Target, a DUF1579 domain-containing protein from Bdellovibrionales: MTKLFFILCLSFASMAQARLAGEWTGWGNWTFKGEPPGTDCPTMQMKWSESADRVSVDGGLFDCGVVAMHLGETAWKISNGHLFDETGKNVGTYDGANLSVYMPSPNEKTTIQIIVKREANHIDYQEVWFNQFEKVYVITGRLFTSGE

Starting design, a 94-residue minibinder: MIYYIFRIGNRYIVLYGPDAPDKPDDPEVEELIAKLDEDPDKPVEVYRVDESEDELFEKYKEIIREYVPDPEKEELTIEQIAEIVAEILRRLRQ

The site centred on an exposed strand edge of the target, where Val66, Ala68 and His70 made backbone hydrogen bonds with the binder's second strand. Alongside, the binder's third helix covered an aromatic patch formed by the target's Trp30, Phe32, Trp129 and Tyr137. All structures and binding changes here were predicted computationally, and none was confirmed by measurement.

The first round, L89V, shortened a third-helix leucine that lay against the target's Phe32, Thr39 and Val67. Predicted affinity held steady. Valine no longer reached Val67, but its remaining contacts apparently sufficed. The starting design stayed the parent, to be replaced only by a better variant.

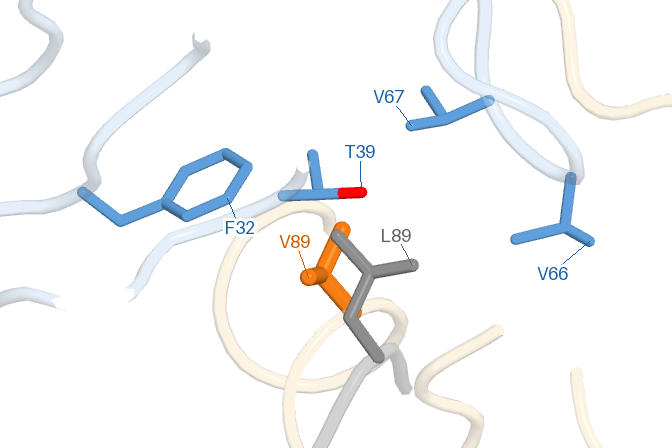
L89V with target Phe32, Thr39, Val66 and Val67, showing the old side chain in gray, the new in orange and target residues in blue. In every panel, a dashed line is a polar contact in that particular model; the text follows the consensus of the predictions, so the two can differ.

Round two, A86S, added a hydroxyl to a nearby alanine that touched the target's Phe32. It was predicted to be tolerated. Serine met the same ring, probably being small enough to sit much as alanine had.

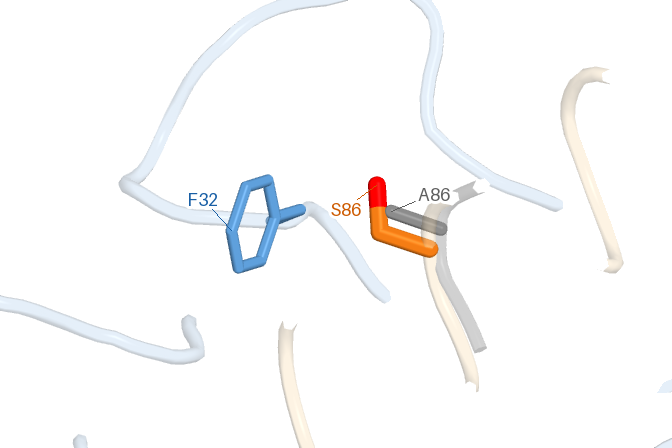
A86S beside target Phe32.

L89Q next put a polar amide in place of the leucine contacting target Phe32, Thr39 and Val67. There was no predicted gain or loss. Glutamine gave up Phe32 but kept the others, suggesting, as valine had, that part of this packing was dispensable.

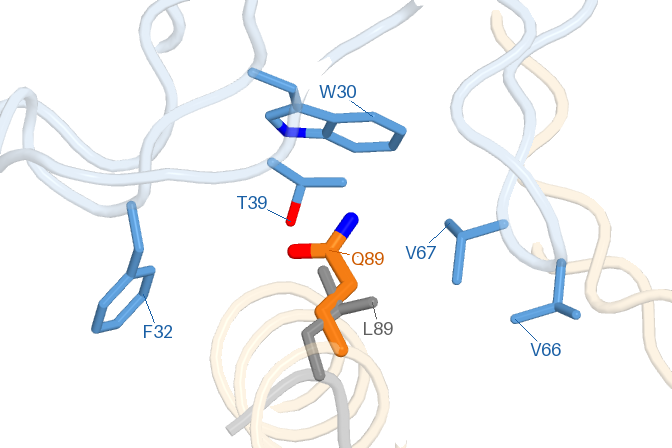
L89Q among target Trp30, Phe32, Thr39, Val66 and Val67.

In round four, I78M replaced a third-helix isoleucine nestled against the target's Thr110, Trp129 and Val136. Predicted binding was essentially unchanged. Methionine, flexible and similarly hydrophobic, reached the same partners.

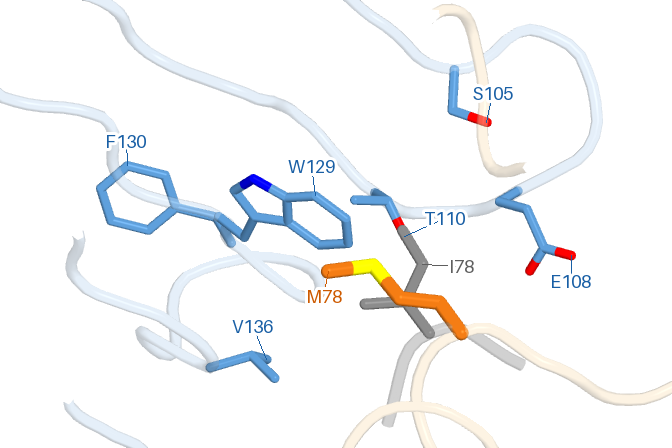
I78M with target residues including Thr110, Trp129 and Val136.

I33E then charged a first-helix position that only grazed the target's His70. The predicted effect was neutral. Glutamate also stayed at the fringe, presumably too peripheral to matter.

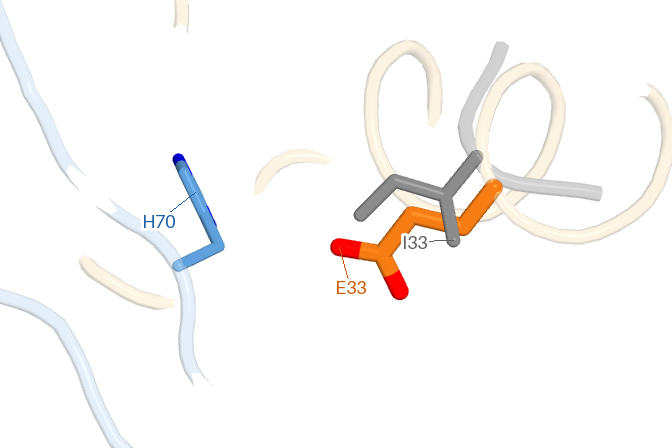
I33E near target His70.

Round six tried Y12D in the second strand, where the tyrosine both paired with the backbone of target His70 and rested against that residue. Predicted affinity fell. Aspartate preserved the backbone pairing but lost the packing, so the ring probably supplied something a short, charged side chain could not.

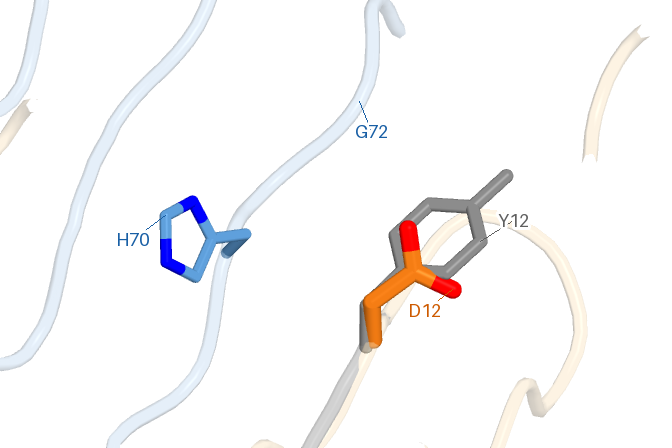
Y12D with target His70 and Gly72.

V14I enlarged a valine that hydrogen-bonded through its backbone to the target's Ala68 and touched His70. The mutation was predicted to be tolerated. Isoleucine kept the backbone bond and lost His70, though the binder's Ile33 now met that histidine, perhaps compensating.

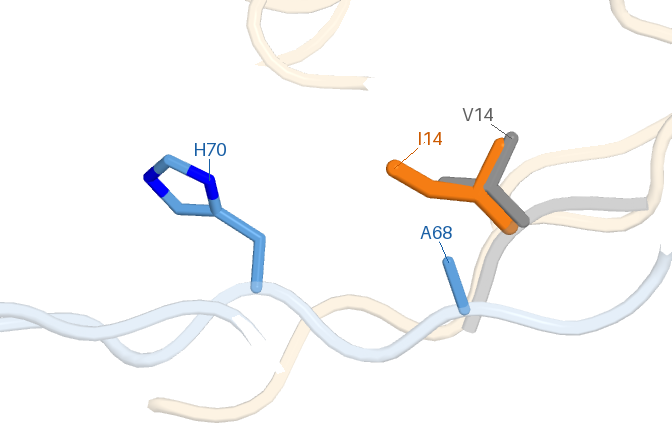
V14I with target Ala68 and His70.

Round eight reversed a charge with R11E. The arginine had formed a salt bridge with the target's Glu127, hydrogen-bonded to its Tyr125 and lain along its Met69, Leu71 and Trp129. Predicted affinity hardly moved. Glutamate retained only the Met69 and Leu71 packing and put a like charge near Glu127. The contacts did not explain why this cost so little.

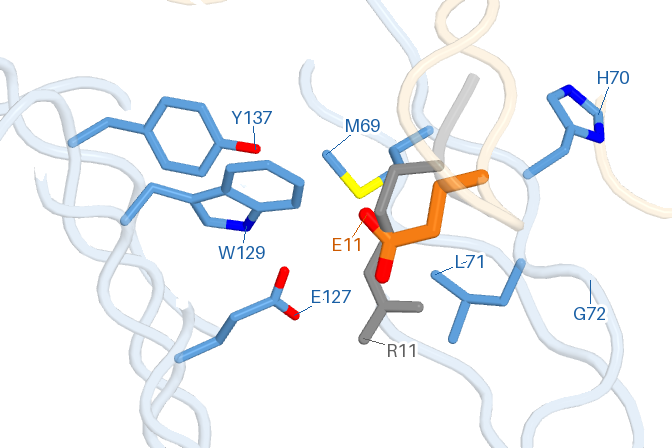
R11E among target residues including Met69, Leu71, Glu127 and Trp129.

A86R swapped the alanine on target Phe32 for a long, charged side chain. This too was predicted to be neutral. Arginine still touched Phe32, and with serine also accepted, the position seemed to have room to spare.

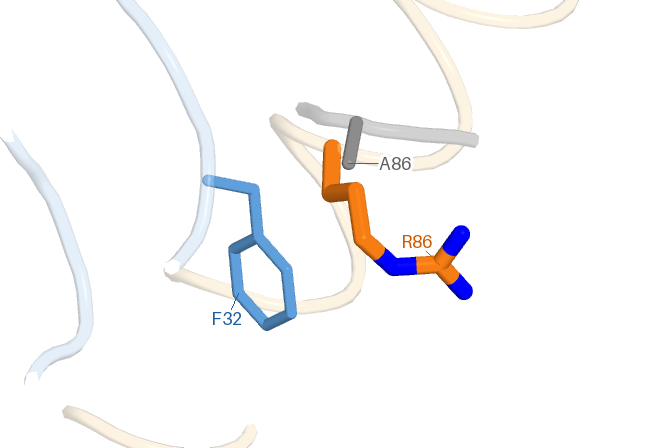
A86R beside target Phe32.

In round ten, A82V enlarged a third-helix alanine that touched the target's Tyr137 and hydrogen-bonded to it through the backbone. Predicted affinity rose, and this variant became the parent. Valine kept both interactions and also reached target Trp129 and Val136, probably filling hydrophobic space that alanine had left open. Neighbouring binder residues adjusted: Ile78 left the target's Trp129, Val85 gained its Tyr137, and Glu79 traded a salt bridge with its Lys33 for a hydrogen bond to its Asn107.

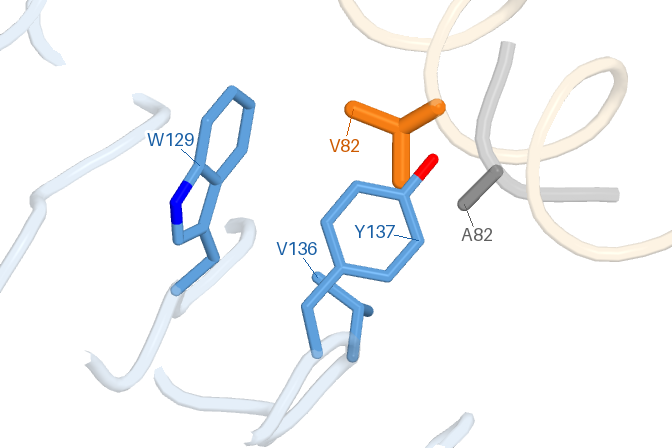
A82V with target Trp129, Val136 and Tyr137.

On that parent, Y16I replaced a second-strand tyrosine that paired with the backbone of target Val66 and leaned against it. The result was a predicted loss. Isoleucine held the backbone bond without the packing, suggesting that it was a poor substitute for the longer, flat ring.

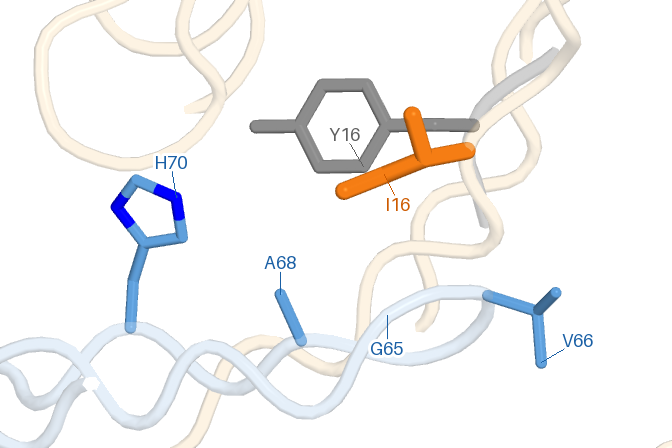
Y16I with target Gly65, Val66, Ala68 and His70.

Round twelve, V85I, extended a valine that now sat against the target's Trp30 and Tyr137. Predicted affinity stayed level, and the mutation was not kept. Isoleucine touched the same rings, its extra carbon apparently finding little more to bury.

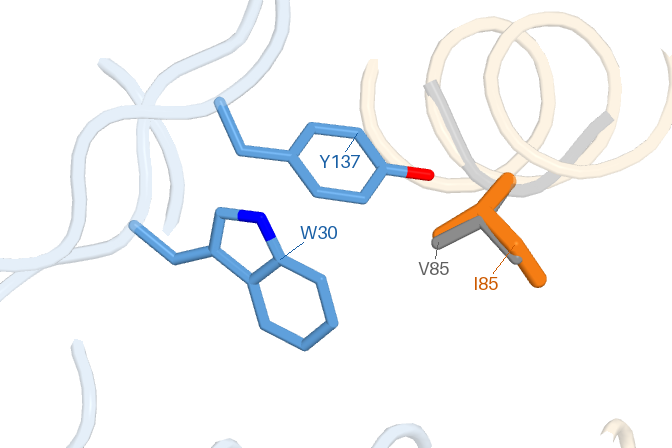
V85I with target Trp30 and Tyr137.

Y12F removed just the hydroxyl from the tyrosine lying against target His70. It was predicted to stabilize the complex and joined A82V in the parent. Phenylalanine kept both the backbone pairing and the packing. Elsewhere, binder Tyr16 gained a hydrogen bond to target His70, binder Asn10 bonded to the backbone of target Glu73, and binder Asp37 met target Gly72. Taken with Y12D, this suggested that the ring was the useful part, and that dropping the hydroxyl let its surroundings settle closer.

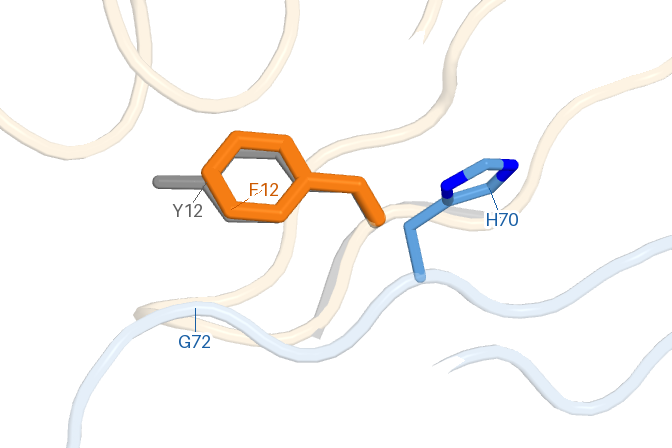
Y12F with target His70 and Gly72.

Round fourteen applied Y16I to the new parent, whose tyrosine bonded to target His70 as well as engaging Val66. Predicted affinity fell sharply. Isoleucine kept the backbone bond and touched target Ala68, but lost the Val66 packing and the His70 bond. The binder's Val14 and Leu15 also lost their packing with target His70 and Val67, respectively. The penalty may have been larger this time because the tyrosine was doing more.

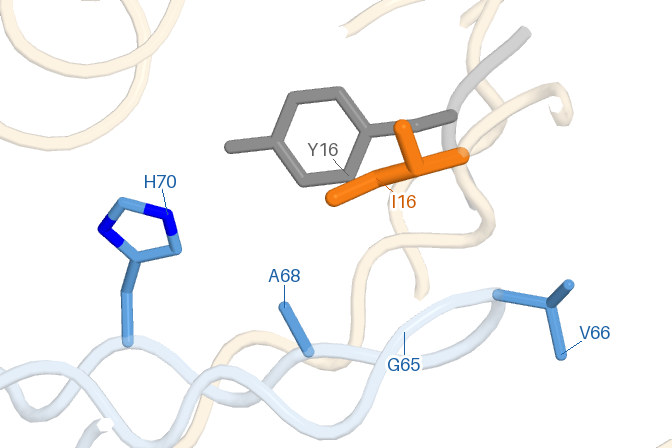
Y16I in the A82V/Y12F background, with target Gly65, Val66, Ala68 and His70.

G9L added a side chain in the loop before the second strand, where glycine only brushed the target's Pro106. It was predicted to be damaging. Leucine found target Pro104, Ser105 and Ile112, but the binder's Asn10 and Asp37 lost their bonds to the backbone of target Glu73. The loop may have needed glycine's small size or backbone freedom to sit well.

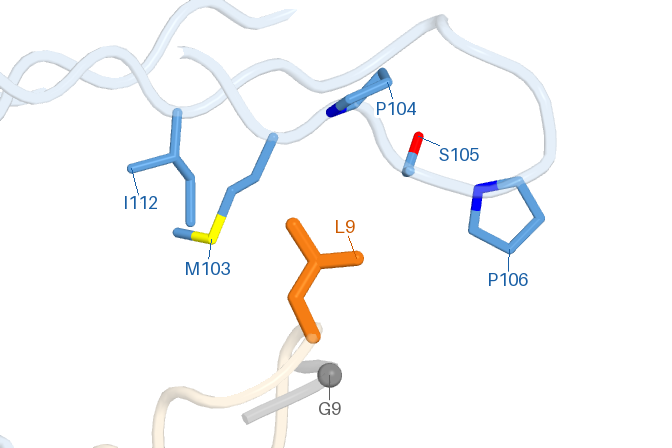
G9L with target Met103, Pro104, Ser105, Pro106 and Ile112.

Round sixteen, I8K, put lysine in place of a first-strand isoleucine resting on the target's Trp129. The predicted loss was large. The variant could not be placed reliably on the target, so its contacts were unknown. Burying a charge could plausibly have disrupted either the interface or the binder's own fold.

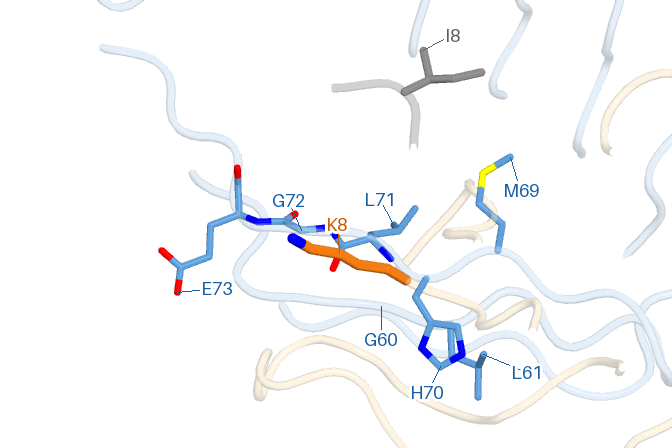
I8K superimposed on the parent's pose, with target residues including Met69, His70 and Leu71.

The best design was Y12F/A82V, with higher predicted affinity than the start: MIYYIFRIGNRFIVLYGPDAPDKPDDPEVEELIAKLDEDPDKPVEVYRVDESEDELFEKYKEIIREYVPDPEKEELTIEQIVEIVAEILRRLRQ

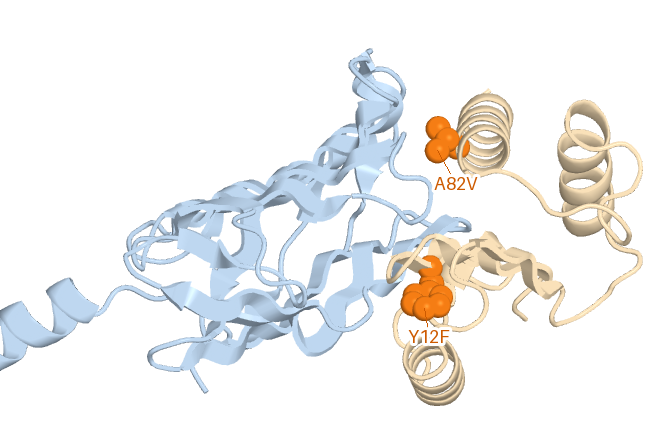
The final complex, with the target in pale blue, the binder in pale orange and the Y12F/A82V side chains as orange spheres.

Overall, the predictions favored a binder that paired its backbone at positions 10, 12, 14 and 16 with the target's edge from Gly72 to Val66. Along that edge they preferred aromatic side chains: phenylalanine at 12 against target His70, and tyrosine at 16 reaching both Val66 and His70. Around target Trp129 they favored branched hydrophobic residues, with isoleucine at binder position 8 and valine rather than alanine at 82.

Binder positions 11, 14, 33, 78, 85, 86 and 89 accepted the substitutions tried without predicted benefit, and even the salt bridge to target Glu127 appeared dispensable. The changes to avoid, by these predictions, were removing the ring at binder position 12 or 16, putting a bulky residue in place of Gly9, and introducing a charge at position 8.